Mutations in a minibinder against a flavin reductase

The target is flavin reductase (NADH) from Pseudomonadota.

Target sequence: MGMSDSVAFKTAMRRVPAPVTVISAAHRGERRGLTATAVCSVSAEPPQLLVCVNKRVRAHDAIGLAGYFGVNYLSHGQADVAHAFSSPSGAPGARFETGDWTEGETGAPLLRDALATFECRVVQAVDGGTHTLYIGEIVGMTDRDDLSLLYKSGLFSAA

Starting minibinder: SKKEVDVDYELIYDEDGNLMFASFQIEIITTDEETGEVIVLRQTMNVPFPGFTDEDVEKFYKKLKEVLLNA

Modelled complex:
């Protein structure tokens, strides 16, 4: 494969649809969350995820103060949840009226019918300038046999 | 275990030339030194940077690499 083929392959990989999540946390009874694709796996043993959270969003402080968070991978039928957590909205907590939210053992909000949920304890918070990089160790999880919600170039789709 | 981390990124702009997000291509290779087993994690992570600059992304990128290597 030549140099132009390698560039074409890398370009195509950057256009690959990304799984859609909601990152969720609660502090002093107030639930916060945001729709996010800035999530990746960083370790299998121990199982750990990285989430990158803009310092200006309300979920940022909730995660830091609580010391835990949920990562809720959305199923294909949950685009309404993705929209609720990515749109400017009114009252705090109104976003949680969309979707069936429960509470994990840490107190993190978890989406009952999500494709997968990962309840995480923050083990590291690193200053990335614009975002904090939170590393969470997974302390609880669920999964379902369903199609995921994907995001590509402003469009949701199923896979 | 031993860990190898490779990270690359592309900047994505809107029609007006404003930075929208950075798309990070992440490869983490972990080798269990006792068994010799190799685990490869290959992922794309899209991070929004509204109102930020290319230099902000570059600083974030350097920190991201450091975190992934040490995690």
């Amino acid at each position: 494969m030549g140099m132009s083929d390698s560039v074409a392959f890398k370009t195509a990989m950057r256009r690959v649809p990304a799984p859609v999540t909601v990152i969720s946390a609660a502090h002093r009874g107030e639930r916060r969350g945001l729709t996010a694709t800035a999530v990746c796996s960083v370790s299998a043993e121990p199982p750990q995820l990285l989430v990158c959270v803009n310092k200006r969003v309300r979920a940022h402080d909730a995660i830091g103060l609580a010391g835990y968070f949920g990562v809720n991978y959305l199923s294909h039928g949950q685009a309404d949840v993705a929209h609720a957590f990515s749109s400017p909205s009114g009252a705090p907590g109104a976003r949680f009226e969309t979707g069936d939210w429960t509470e994990g053992e840490t107190g993190a909000p978890l989406l009952r019918d999500a494709l997968a949920t990962f309840e995480c304890r923050v083990v590291q918070a690193v200053d990335g300038g614009t975002h904090t990089l939170y590393i969470g160790e997974i302390v609880g999880m669920t999964d379902r046999d369903d199609l995921s919600l994907l995001y590509k170039s402003g469009l949701f789709s199923a896979a | 275990s031993k860990k190898e981390v490779d990270v690359d990124y592309e900047l994505i702009y809107d029609e007006d030339g404003n930075l929208m997000f950075a798309s990070f291509q992440i490869e983490i290779i972990t080798t269990d030194e006792e068994t010799g087993e190799v685990i490869v994690l290959r992922q794309t992570m899209n991070v929004p940077f509204p109102g930020f600059t290319d230099e902000d992304v570059e600083k974030f990128y350097k920190k991201l690499k450091e975190v992934l290597l040490n995690a």

All structures and binding effects described here are computed, and none is measured.

The first mutant combines Q25E and F52A. In the starting design, the first parent, binder Q25 on strand 2 rests against target R14, and the loop residue F52 against target T130. The predicted effect on binding is neutral. E25 only grazes target M13, and A52 grazes T130, suggesting that neither original contact matters much here. The parent is kept.

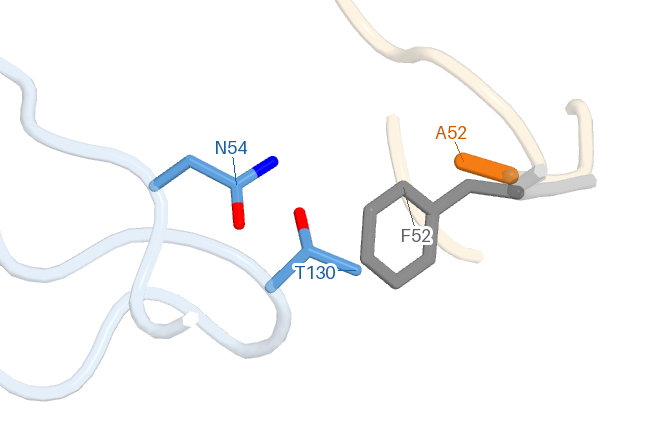
F52A beside target N54 and T130, with the old side chain gray, the new one orange and target residues blue. In every panel, a dashed line is a polar contact in that particular model; the text goes by what most predictions agree on, which may be fewer bonds.

K3R and D8T both alter strand 1, where K3 brushes target V42 and D8 forms a salt bridge with target R14. Binding is predicted to improve. T8 has no steady target contact, but R3 hydrogen-bonds to the V42 backbone. Arginine's longer reach may help, although the two mutations are not separated. This mutant becomes the parent.

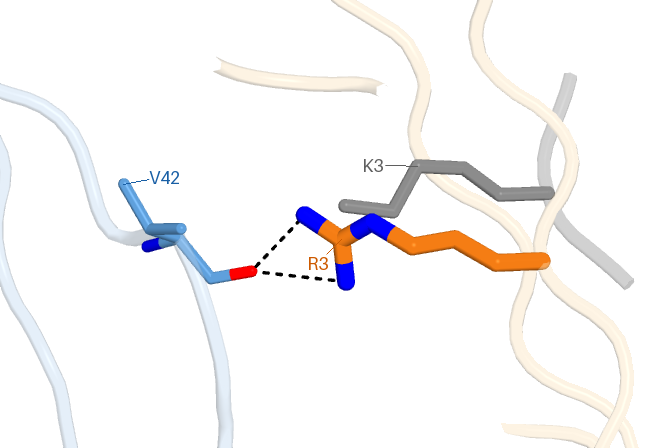
K3R beside target V42.

M45I changes a strand 3 residue lying across target A38, V39, C40 and C52, and F49Y a loop residue touching target T130 and H131. The modelled grip loosens greatly. I45 retains only A38, Y49 only H131, and binder N46 loses its backbone hydrogen bond to A38. Branched isoleucine probably cannot follow the surface as methionine does, though tyrosine may share the blame. The parent stays.

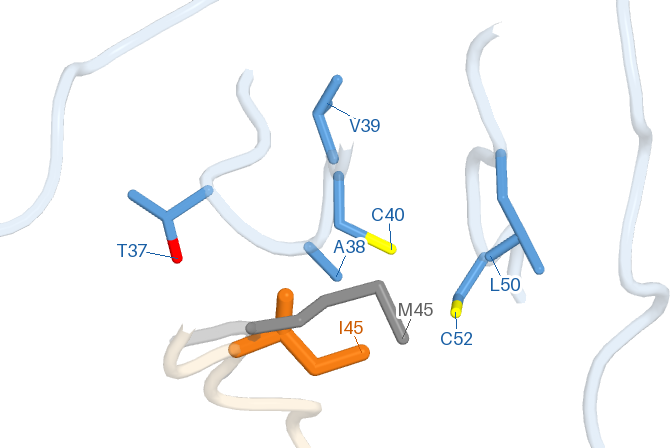
M45I with target A38, V39, C40 and C52.

Q43N is paired with F52G. Q43, on strand 3, contacts target C40 and S41 and hydrogen-bonds to the S41 backbone, while F52 touches target R56 and T130. Against the parent, predicted binding is weaker. N43 preserves the glutamine's interactions, whereas G52 has no stable contact. Glycine may loosen the loop, but shortening residue 43 could also contribute. Neither is kept.

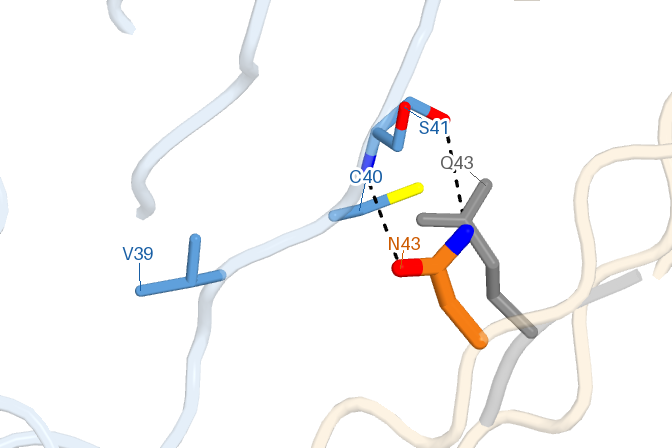
Q43N with target V39, C40 and S41.

F60T and V67I lie in the binder's helix. F60 covers target C52, G128, H131 and L133, and V67 meets target V126 and I135. The computed effect is favorable. T60 hydrogen-bonds to the G128 backbone, and I67 adds target L50 and L133. Binder F52 also gains N54 and H131, and K59 gains G129. A small polar residue by the target loop and a larger aliphatic one on its strands may seat the helix better. Both pass into the new parent.

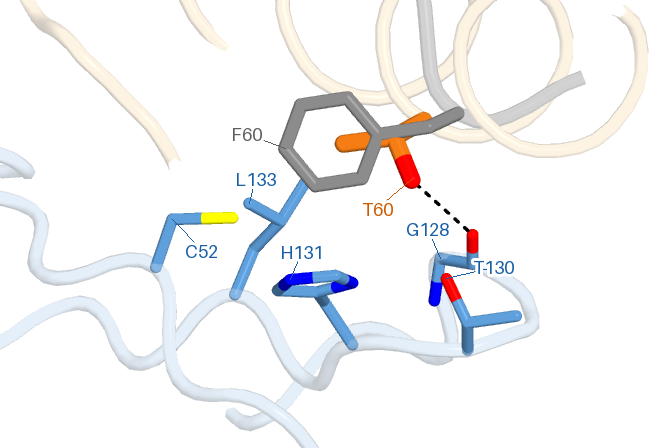
F60T with target C52, G128, H131 and L133.

Q25E returns with K63Y. Q25 now only skims target M13, and K63 in the helix lies against target V126. Predicted binding worsens sharply, and the complex cannot be modelled with confidence. Since Q25E was tolerated in an earlier mutant, suspicion falls on the tyrosine, which may not fit where flexible lysine does. The parent is unchanged.

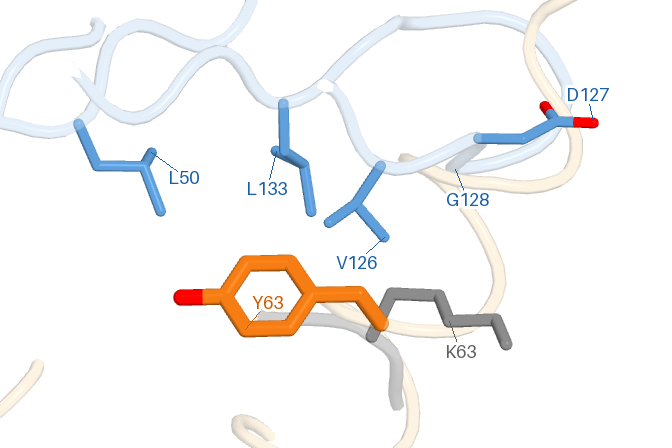
K63Y, laid onto the parent's pose, near target V126, D127 and G128.

Q25F replaces the same lightly engaged glutamine, and T60F the threonine bonded to target G128. The predicted grip loosens. F25 still only skims M13. F60 regains its former contacts, but the hydrogen bond is gone and binder F52 leaves target N54 and H131. This supports threonine at position 60, although Q25F clouds the comparison. Both are dropped.

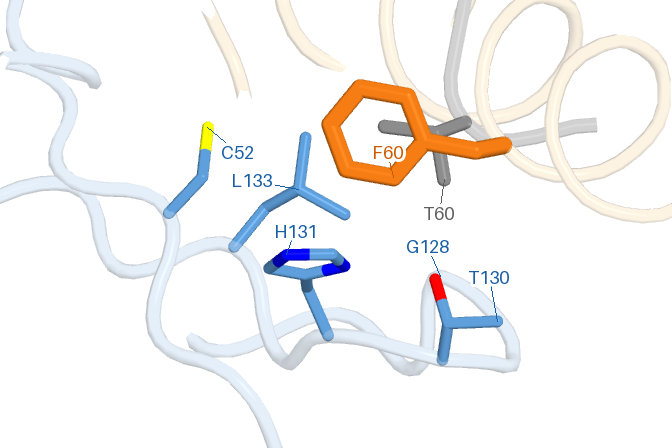
T60F with target C52, G128, H131 and L133.

Q25L accompanies I67R. Q25 is marginal to target M13, while I67 sits among target L50, V126, L133 and I135. Computed binding is far weaker than the parent's, with no reliable placement of the binder. Burying a charge in this hydrophobic patch is the likely cost, and the mutant is discarded.

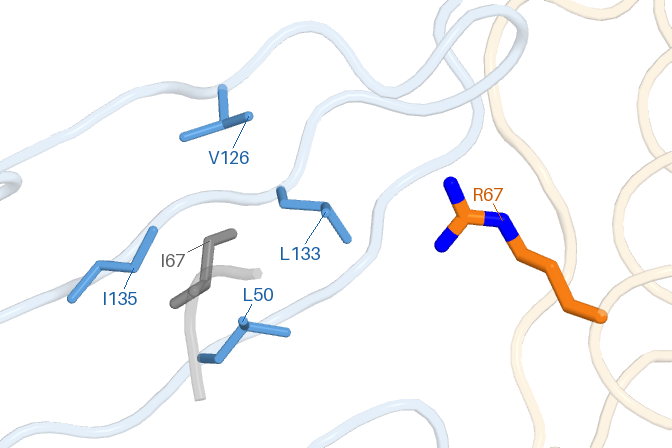
I67R, laid onto the parent's pose, with target L50, V126, L133 and I135.

L64Y changes a helix residue touching target L50, and A71S the terminal residue, which brushes target V42. The predicted effect is strongly detrimental, leaving the binding mode uncertain. A bulky ring with a hydroxyl may suit the nonpolar space by L50 poorly, though the serine is not tested alone. The parent remains.

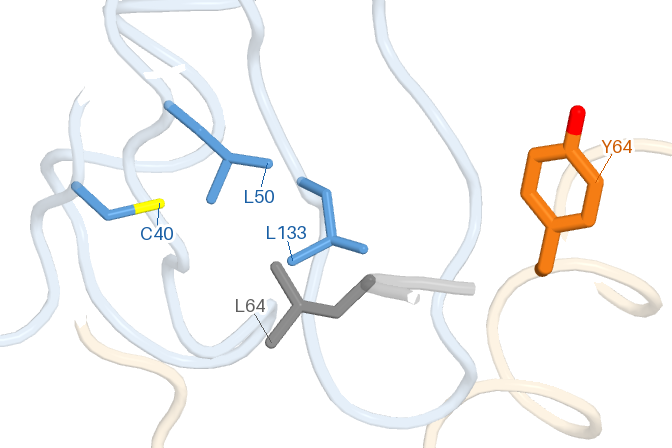
L64Y, laid onto the parent's pose, with target C40, L50 and L133.

Next come E10Q and N46D. E10, on strand 1, forms a salt bridge with target R14, and N46, on strand 3, pairs its backbone with target T37 and A38. Binding is predicted to hold. Q10 still touches R14 without the salt bridge, and D46 keeps the pairing and adds target A18. Main-chain bonds can plausibly survive such a similar side chain. With no gain, the parent is retained.

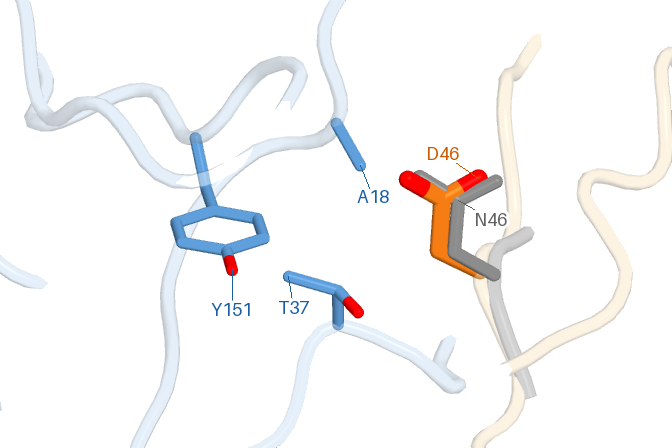
N46D with target A18 and T37.

V47T and D56E alter a strand 3 valine nestled against target A38, C52 and H131, and a helix aspartate touching target T130. The modelled grip loosens markedly. E56 keeps T130, but T47 only grazes A38, and binder F52 and K59 lose contacts. Threonine resembles valine in shape, so its polarity is a likely problem. Neither is adopted.

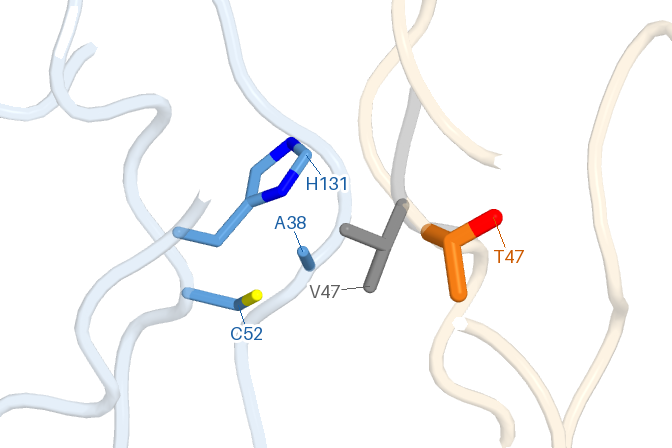
V47T with target A38, C52 and H131.

V47A shrinks that same valine, and K59S shortens a helix lysine lying along target G128 and G129. Compared with the parent, predicted binding is much weaker, and no trustworthy arrangement emerges. Both mutations remove nonpolar surface, so either could leave the interface underfilled. The parent stands.

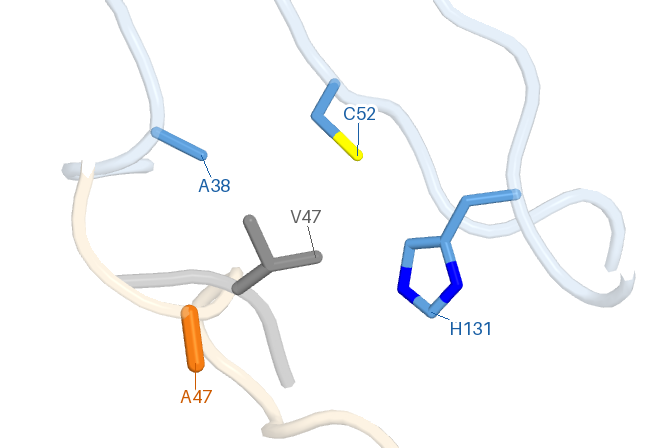
V47A with target A38, C52 and H131.

P48K is combined with L64F. P48 ends strand 3 with a backbone hydrogen bond to target H131, and L64 touches target L50. The computed effect is detrimental. K48 keeps the bond and F64 adds target C40, which binder I26 loses. The contacts give no clear explanation, though crowding or the loss of proline's rigidity may matter. The mutant is set aside.

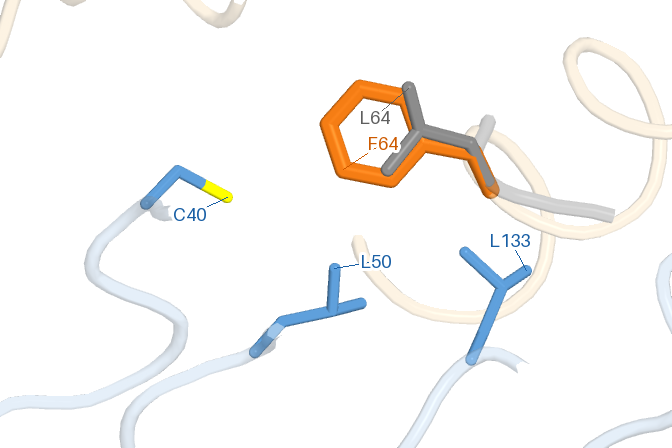
L64F with target C40, L50 and L133.

F49N removes a ring resting on target H131, and T60S trims the threonine bonded to target G128. Predicted binding worsens greatly, and the binder's position becomes doubtful. Serine retains a hydroxyl, so the missing ring is a plausible cause, but threonine's methyl group may also count. Neither is carried forward.

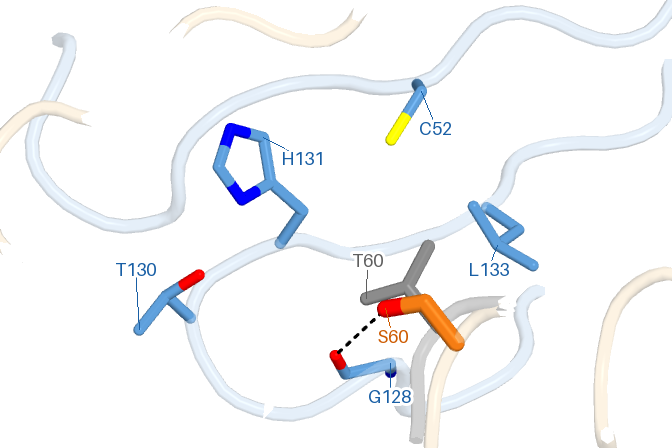
T60S with target C52, G128 and H131.

E10Q, which changes the salt-bridge partner of target R14, now joins L68Y, at a helix position touching target V42. The predicted grip loosens substantially. Q10 loses steady contact. Y68 hydrogen-bonds to the target S41 backbone, but binder R3 loses its bond to V42, I26 leaves C40, and M45 leaves V39. As E10Q was tolerated before, the tyrosine probably displaces its neighbors. The parent is kept.

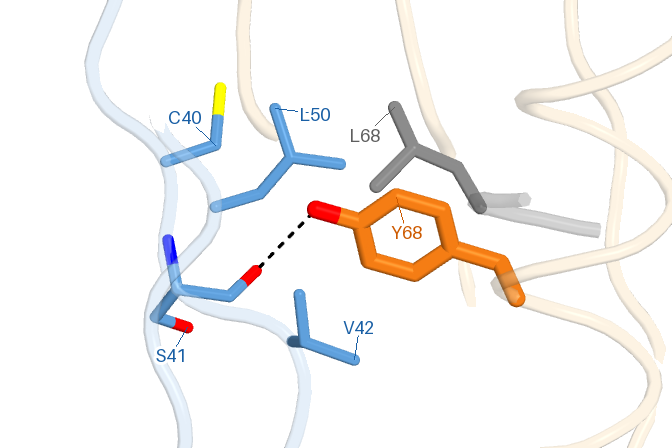
L68Y with target C40, S41 and V42.

F52Y and L68V change a ring now touching target N54, R56, T130 and H131, and the leucine at target V42. Modelled binding is far weaker than the parent's, with no dependable structure for the complex. The added hydroxyl may not fit, or valine may be too short and a poorer helix former. Both are rejected.

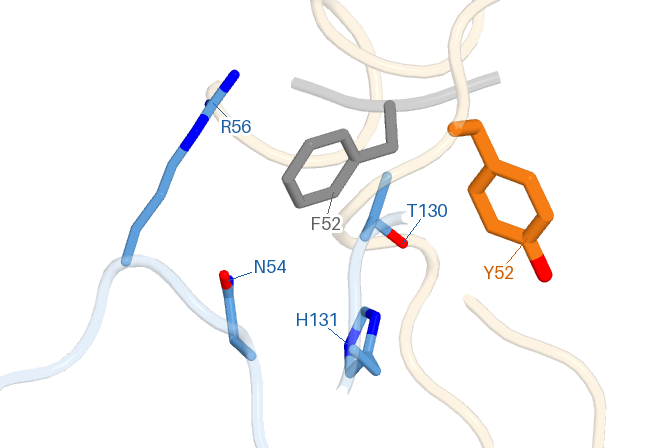
F52Y, laid onto the parent's pose, with target N54, R56, T130 and H131.

Q25L, at the fringe by target M13, is tried with V47I, between target A38, C52 and H131. The predicted effect is unfavorable. L25 brushes target K10, M13 and R14, while I47 loses A38. Together with the threonine and alanine mutants, this suggests a site closely matched to valine. The parent stays.

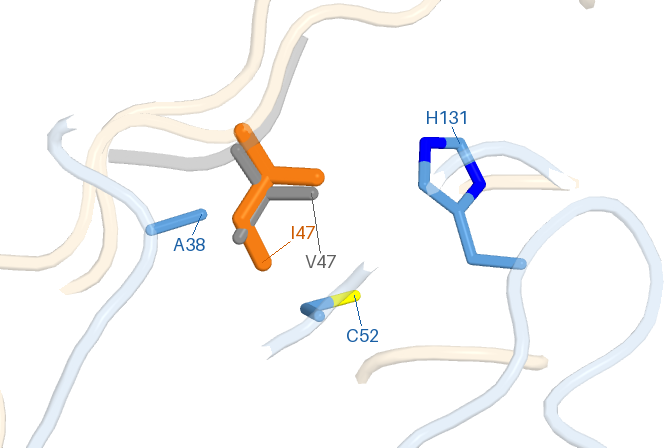
V47I with target A38, C52 and H131.

F52I replaces the ring spanning target N54, R56, T130 and H131, and I67V the isoleucine in the patch around target L133. Binding is computed to worsen. I52 keeps only T130, and V67 loses L50 and L133. Either loss could be responsible, since F52 has more partners now than when alanine was tolerated there. Neither is retained.

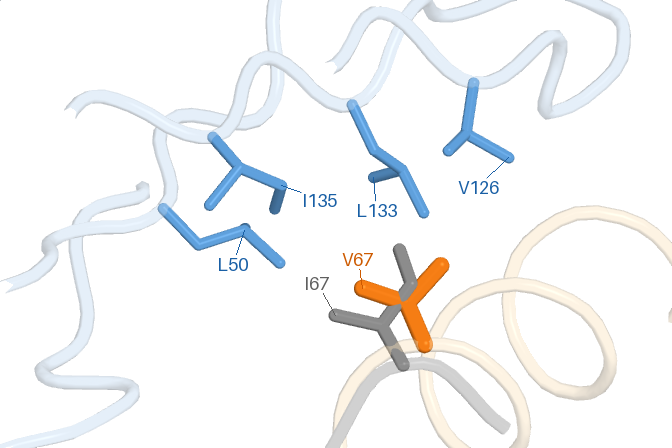
I67V with target L50, V126, L133 and I135.

I26V shortens a strand 2 residue touching target C40, and L41R replaces a strand 3 residue grazing target S41. The predicted grip loosens. V26 no longer contacts the target steadily, and R41 only skims S41 and V42. Binder Q43 gains a hydrogen bond to S41, which apparently does not compensate. The parent is unchanged.

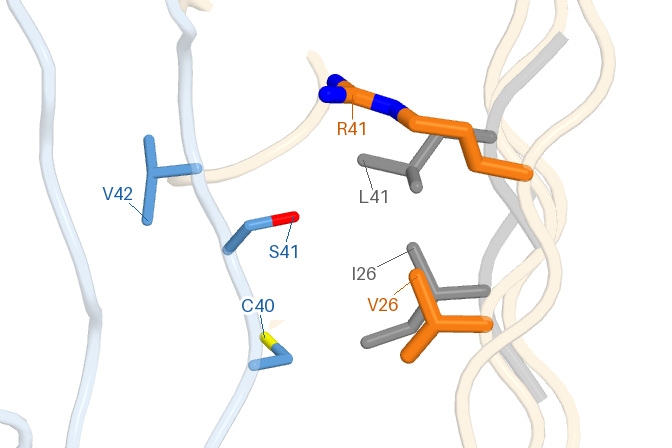
L41R and I26V with target C40, S41 and V42.

The best design overall carries K3R, D8T, F60T and V67I. It is predicted to bind better than the starting design, with a confidently modelled interface.

Final sequence: SKREVDVTYELIYDEDGNLMFASFQIEIITTDEETGEVIVLRQTMNVPFPGFTDEDVEKTYKKLKEILLNA

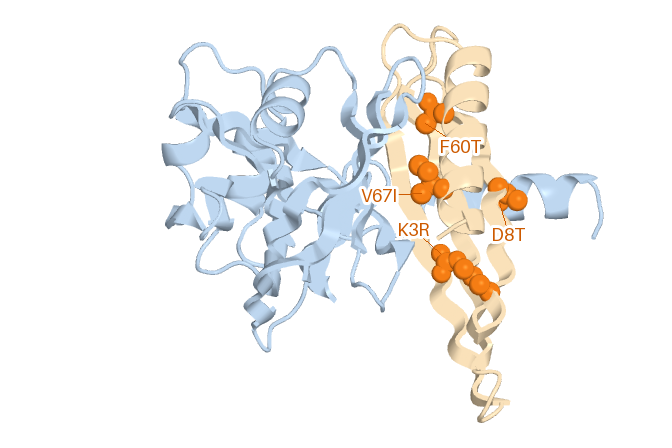
The final complex, with the target pale blue, the binder pale orange and side chains that differ from the start as orange spheres.

Because mutations come in pairs, single-position preferences remain inferences. The predictions favor a binder strand that pairs with target T37 and A38 through position 46, flanked by flexible methionine at 45 and valine at 47, with Q43 bonded to the S41 backbone. The target's hydrophobic patch of L50, V126, L133 and I135 appears to want aliphatic side chains, isoleucine at binder 67 and leucine at 64, with L68 and I26 covering nearby V42 and C40. Around target G128 to H131, the predictions favor threonine at binder 60, phenylalanine at 49 and 52, and lysine at 59 and 63. Arginine at 3 offers a hydrogen bond to the V42 backbone, whereas salt bridges to R14 seem dispensable one at a time. The changes to avoid, on these predictions, are a charge at 67, aromatic rings at 63, 64 or 68, branching at 45, and a change in size or polarity at 47.